Engineer: The target is a DUF6794 domain-containing protein from Monoglobus pectinilyticus.

Target sequence: MNLYSEIENIFPTLESLFSEKDLLKFKNTRIIDLYRYHFGLGTWIRNNLIYPKDSVLCDLFIENGIEQPDDMSSFIIKLFHYYVWNKI

Starting nanobody, numbered sequentially along the chain: QVQLQESGGGLVQAGGSLRLSCAASGRLTSRSFVGWFRQAPGKEREFVATIIWGSGSTYYTDSVKGRFTISRDNAKNTVYLQMNSLKPDDTAVYYCAAVLPGLEDYSLPDAYDYWGQGTQVTVSS

Co-folded model of the target and the binder:
Amino acid sequence: MNLYSEIENIFPTLESLFSEKDLLKFKNTRIIDLYRYHFGLGTWIRNNLIYPKDSVLCDLFIENGIEQPDDMSSFIIKLFHYYVWNKI
Amino acid sequence: QVQLQESGGGLVQAGGSLRLSCAASGRLTSRSFVGWFRQAPGKEREFVATIIWGSGSTYYTDSVKGRFTISRDNAKNTVYLQMNSLKPDDTAVYYCAAVLPGLEDYSLPDAYDYWGQGTQVTVSS
Repeated sequence: MNLYSEIENIFPTLESLFSEKDLLKFKNTRIIDLYRYHFGLGTWIRNNLIYPKDSVLCDLFIENGIEQPDDMSSFIIKLFHYYVWNKI
Repeated sequence: QVQLQESGGGLVQAGGSLRLSCAASGRLTSRSFVGWFRQAPGKEREFVATIIWGSGSTYYTDSVKGRFTISRDNAKNTVYLQMNSLKPDDTAVYYCAAVLPGLEDYSLPDAYDYWGQGTQVTVSS
């Protein structure tokens, strides 16, 4: 099972958390400013996708050398940002 | 779409308690942040506390931990801030704020779309 394909599989779920207005704001956020999502979207990601017992996604991150939940959610947010940016 | 009305501010002696209320008109969703900010004269508006509407999870700035408690009443569509062991440094205008849904950092004022008019809290020494 591949980490990147598992992350890509969650993008529709992440997108569903946003209104159209909020998604546009997220798309237009500079990479250097993505930290602003750490205690909002990032908290949702950690609580729903990383911290649950026996999370396959968490296990895949650890197998790929990313062991901290904060880094896992940050990585997902950066990839999701790239996905949103390229969807138009 | 959401209007917020604060109440419960006033004058209190140091060591005393106050309870602030924030009544929301309109629908709050499960992922909404509803919280409190405060602004003392000559200072920036600063984060105090936030609650996630659906889960009830709470977050506090360090200077109020153990003294302030944020809570919600789903039936009344209302958020409360119980303030105990008040200090003169807690003197400020307290603002209720909300965002639907909370996607950015709950401690950043510009992450919130809806604001109340504020209620004055004055703590005398």

Analyst: All structures and changes in binding discussed here are computed predictions, unconfirmed by measurement.

Engineer: Is complex formation favoured or disfavoured by P101L in the binder's CDR3?

Analyst: It is predicted to be favoured, and the swap is kept. Proline only grazes target L17 and D22, whereas leucine rests against target S19. Its longer side chain probably reaches surface that the compact ring cannot.

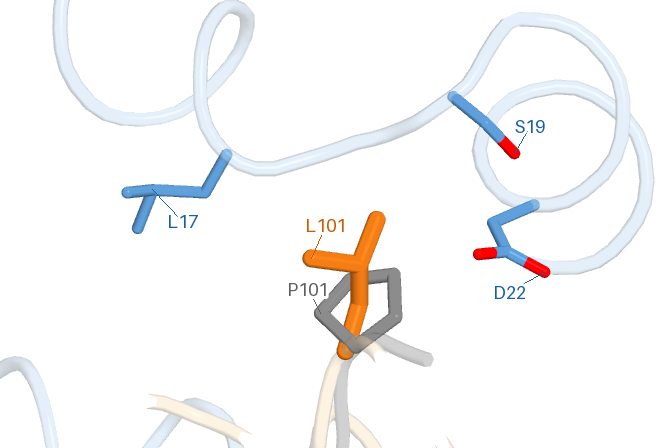
P101L beside target L17, S19 and D22, with the old side chain gray, the new one orange and target residues blue. These views use one predicted model apiece and draw its polar contacts as dashes; the discussion ignores those that don't recur across predictions.

Engineer: Does adding I52T in CDR2 reduce the binder's affinity?

Analyst: No, predicted affinity increases, making P101L/I52T the best design so far. Neither isoleucine nor the smaller, more polar threonine has a lasting contact with the target, so the contacts don't explain the gain.

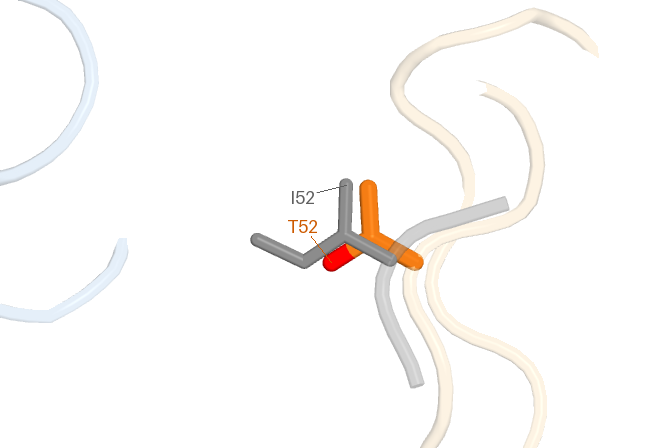
I52T, with no target residue near enough to be drawn.

Engineer: Is the D110S variant, in CDR3, worse at binding than the best design so far?

Analyst: Yes, it is predicted to be worse, so D110 stays. Aspartate forms a salt bridge with target R36. Serine gives that up, showing a backbone hydrogen bond to target K25 instead, and binder E104 also loses its bridge to R36. Leaving that arginine without either acidic partner is the likely cost.

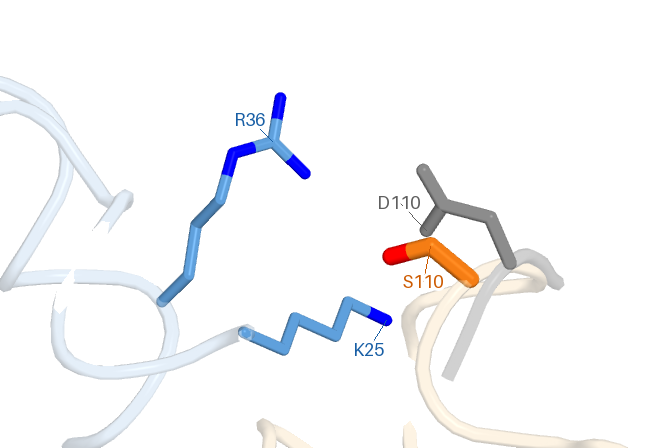
D110S with target K25 and R36.

Engineer: After E104D, also in CDR3, does binding go down?

Analyst: Yes, predicted binding drops sharply, and E104 is retained. Glutamate forms salt bridges with target K25 and R36 and lies against target Y37. The variant cannot be placed reliably on the target, so its contacts are unknown. Aspartate has the same charge but is one carbon shorter, which suggests that reach matters here.

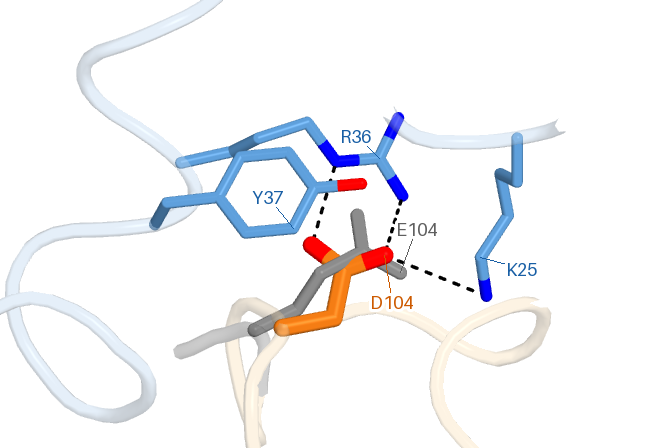
E104D with target K25, R36 and Y37.

Engineer: Does G102R in CDR3 favour or disfavour the complex?

Analyst: It strongly disfavours it in the prediction and is dropped. Glycine just brushes target G40 and L41, and the arginine variant has no trustworthy bound arrangement. There may be too little room for a large side chain, or the loop may need a backbone shape that glycine adopts easily.

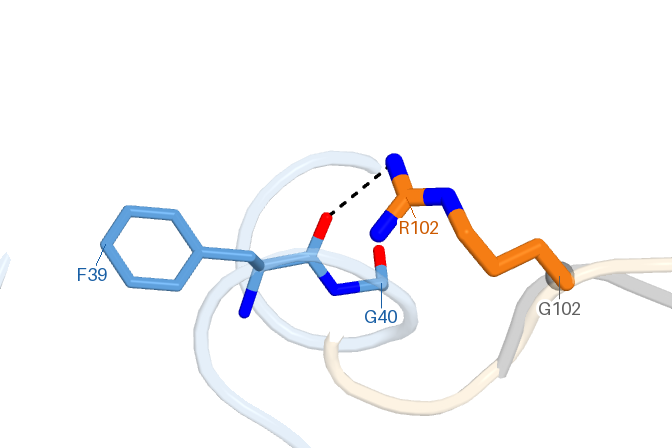
G102R with target F39 and G40.

Engineer: Does Y106P in CDR3 lower affinity?

Analyst: No, computed affinity rises, and the best design so far becomes P101L/I52T/Y106P. Tyrosine leans on target F39, while proline hardly meets it, and binder D105 loses its packing there too. The contacts therefore don't account for the gain. Proline restricts the backbone and might hold the loop in a useful shape.

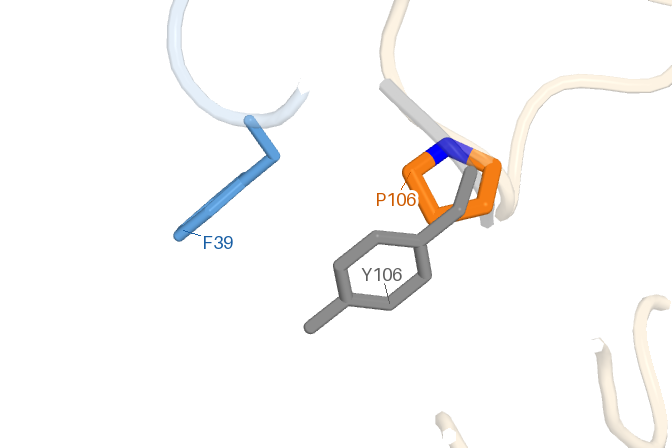
Y106P with target F39.

Engineer: Does the L103F variant, in CDR3, bind worse than the best design so far?

Analyst: Yes, its modelled binding is worse, so leucine stays. L103 nestles among target F18, D22, Y37 and L41, and its backbone hydrogen-bonds to that of L41. Phenylalanine keeps all this and adds target L17, while binder E104 gains packing against target R36. However, binder L101 leaves target S19, and binder D113 moves away from the like-charged target D22. The larger ring may shift the loop at a cost that outweighs the added contacts.

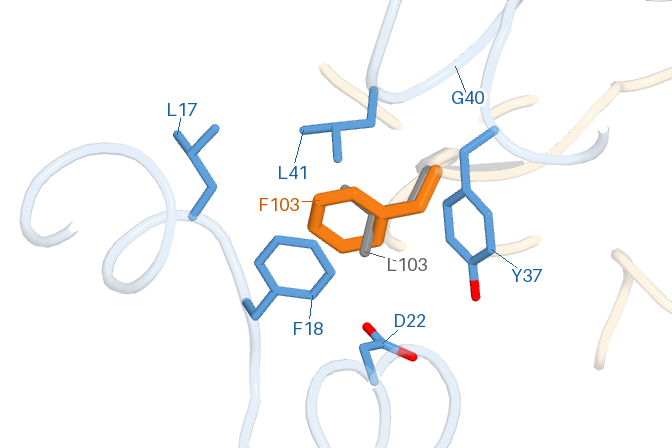
L103F with target L17, F18, D22, Y37, G40 and L41.

Engineer: With L108R in CDR3, does binding fall?

Analyst: Yes, it is predicted to fall steeply, and the swap is discarded. Leucine lies against target R36. Arginine does too, but puts one positive charge beside another. Binder E104 and D110 both lose their salt bridges to R36, and binder L101 loses target S19, although binder D105 gains packing against R36. Repulsion plausibly disrupts the charge pairing around this arginine.

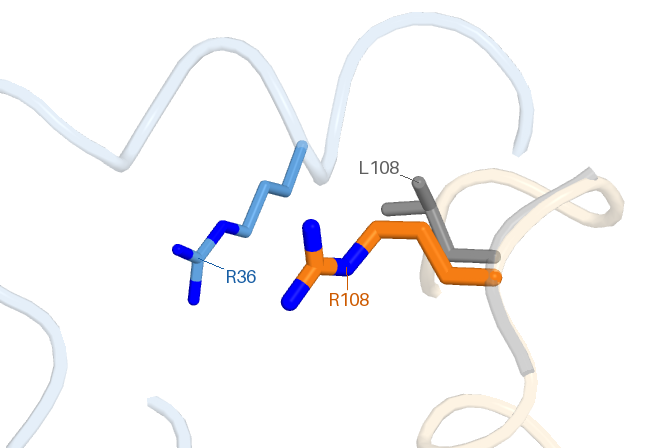
L108R with target R36.

Engineer: Is complex formation favoured or disfavoured by L101N?

Analyst: Disfavoured, according to the prediction, so L101 carries on. Asparagine trades leucine's packing against target S19 for a hydrogen bond to the backbone of target L17. Binder R31 loses its own bond to that backbone, so the new bond seems merely to replace an existing one. Binder D113 again moves away from target D22, with no overall benefit.

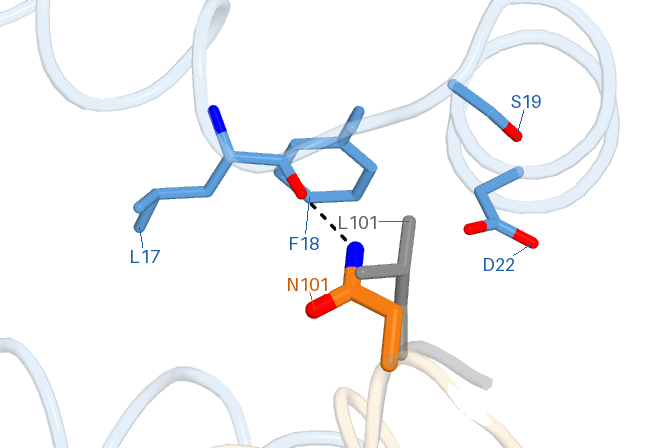
L101N with target L17, F18, S19 and D22.

Engineer: Does L108P reduce affinity for the target?

Analyst: Yes, expected affinity decreases greatly, and L108 remains. Leucine packs against target R36, but the proline variant yields no dependable complex to compare. Proline could both remove that packing and distort the loop, so what helps at binder position 106 need not help nearby.

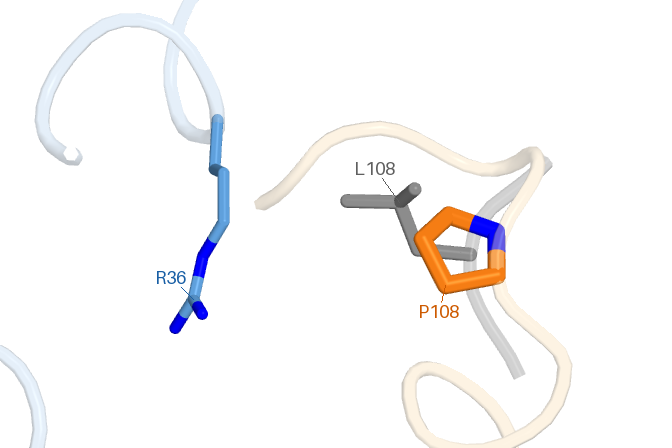
L108P with target R36.

Engineer: Is the G102H variant a weaker binder than the best design so far?

Analyst: Yes, it is predicted to be far weaker, so glycine stays. Of glycine's faint contacts with target G40 and L41, histidine keeps only that with G40, and binder L101 comes off target S19. Together with G102R, this suggests that the position tolerates bulk poorly or depends on glycine's backbone freedom.

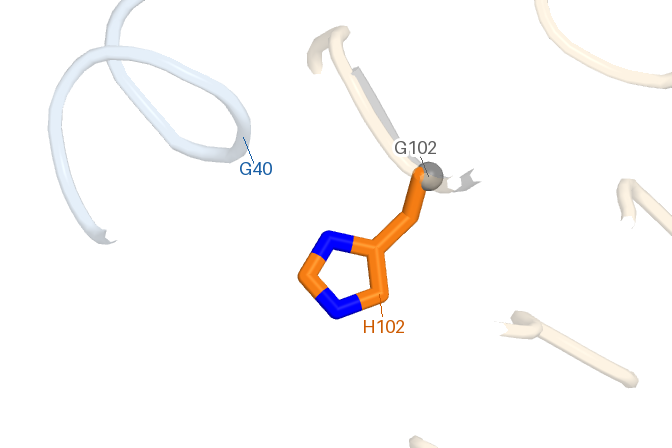
G102H with target G40.

Engineer: After D110V, does binding go down?

Analyst: No, predicted binding stays about level, and the best design so far keeps D110. In this design, both aspartate and valine make a backbone hydrogen bond to target K25. Valine replaces the salt bridge to target R36 with packing against it, and binder D105 and P106 settle against target F39. Unlike serine, it leaves the bridge from binder E104 to R36 intact. These features may offset the lost charge, though the serine design also lacks Y106P, which limits the comparison.

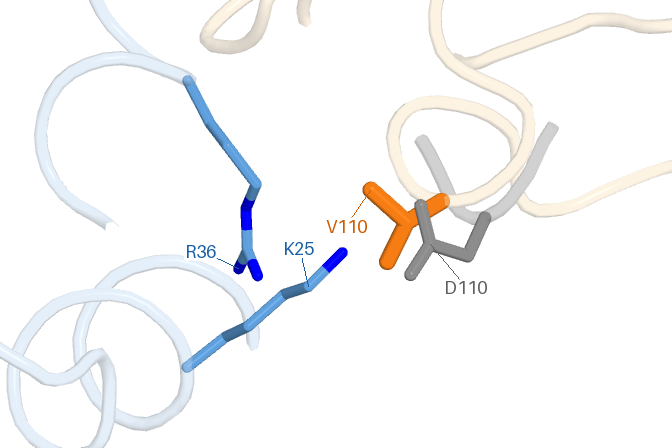
D110V with target K25 and R36.

Engineer: Is the complex favoured or disfavoured by D105H in CDR3?

Analyst: It is computed to be disfavoured, so aspartate is kept. Either residue hydrogen-bonds through its backbone to the backbone of target R36. Histidine adds packing against target F39, and binder E104 adds packing against R36, so the contacts leave the decline unexplained. Removing a negative charge near the arginine may contribute.

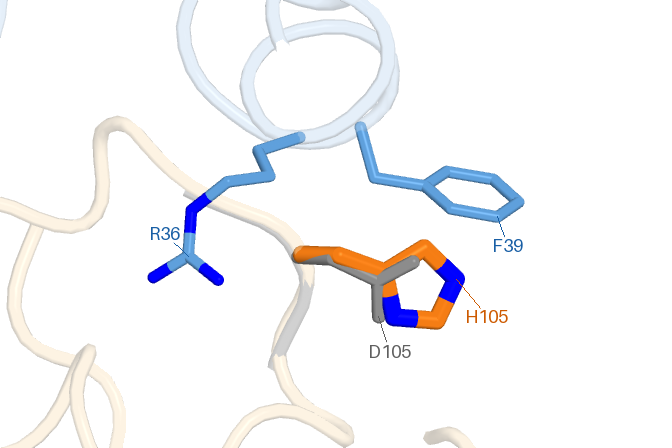
D105H with target R36 and F39.

Engineer: Does A111W in CDR3 reduce affinity?

Analyst: Yes, predicted affinity is much lower, and alanine stays. A111 only skims target K25 and R36, and with tryptophan the binder's placement becomes uncertain. Such a large ring may crowd the salt bridges those target residues form.

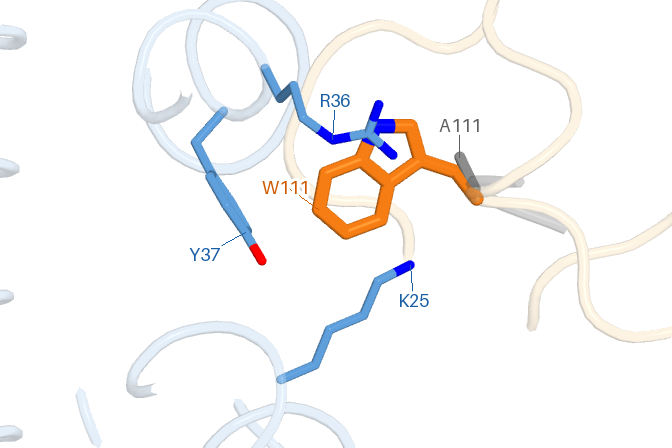
A111W, with the variant laid onto the earlier design's pose, beside target K25, R36 and Y37.

Engineer: Is the L108E variant worse at binding than the best design so far?

Analyst: Yes, it is modelled as worse and is not carried forward. Glutamate keeps the packing against target R36 and adds a salt bridge to it, but binder L101 loses target S19. R36 already pairs with binder E104 and D110, so another acid may add little. Glutamate costs less than arginine or proline, yet leucine's nonpolar side chain seems to suit the site best.

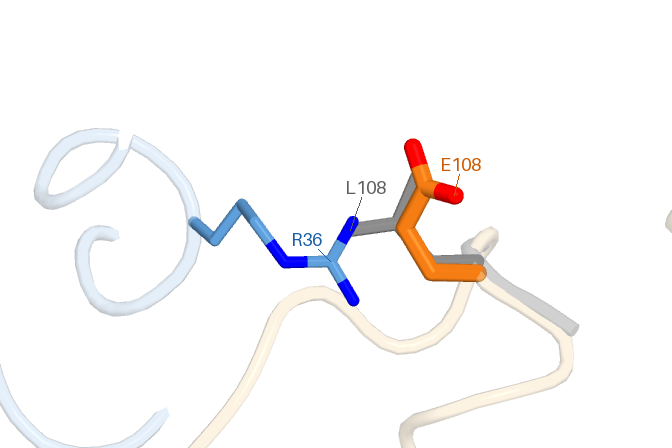
L108E with target R36.

Engineer: After R31W in CDR1, does binding drop?

Analyst: Yes, the predicted drop is large, so R31 is retained. Arginine lies along target L17 and hydrogen-bonds to its backbone. No reliable binding geometry emerges for tryptophan, whose rigid ring probably cannot reproduce arginine's flexible reach and hydrogen bonding.

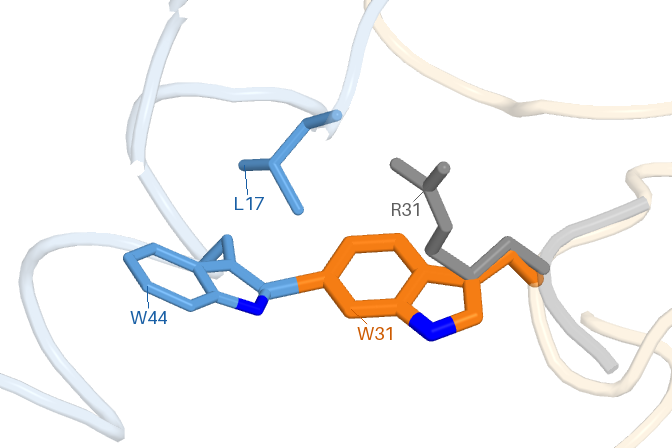
R31W with target L17 and W44.

Engineer: Which design is best overall?

Analyst: It is I52T/P101L/Y106P, which is predicted to bind far better than the starting nanobody. Confidence in its modelled interface is moderate.

Final sequence: QVQLQESGGGLVQAGGSLRLSCAASGRLTSRSFVGWFRQAPGKEREFVATITWGSGSTYYTDSVKGRFTISRDNAKNTVYLQMNSLKPDDTAVYYCAAVLLGLEDPSLPDAYDYWGQGTQVTVSS

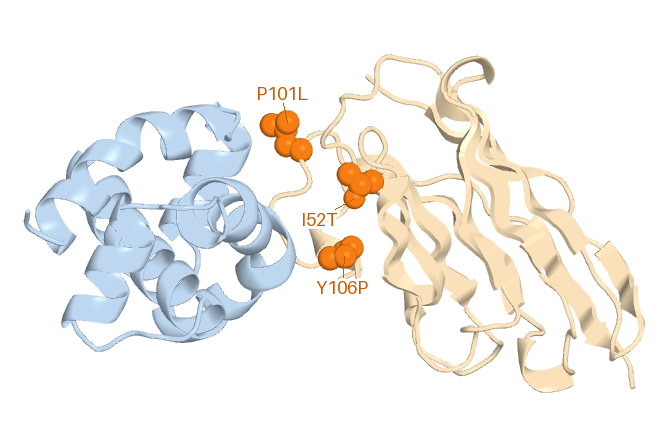
The whole final complex, with the target pale blue, the binder pale orange and the side chains that differ from the start as orange spheres.

Engineer: What does this target want from a binder?

Analyst: The predictions favour an interface carried mainly by CDR3. Around target K25 and R36, they favour a long acidic side chain at binder 104 that bridges to both, and leucine at 108 against R36. Binder D105 bonds to the R36 backbone and does better than histidine. D110 adds another salt bridge, although valine does about as well there and serine does not. Binder D113 pairs with target K21 while sitting near target D22, but no swap tests its value.

For the patch of target F18, D22, Y37 and L41, they favour leucine at binder 103 over phenylalanine. Nearby, they prefer leucine at binder 101 against target S19 and arginine at binder 31 against target L17. They also favour binder T52 and P106, despite little or no direct contact.

They argue against bulky replacements at binder 102 and 111, tryptophan at 31, asparagine at 101, a shorter acid at 104, and charge or proline at 108. Extra contacts alone do not ensure better predicted binding, especially when a swap disturbs existing ones.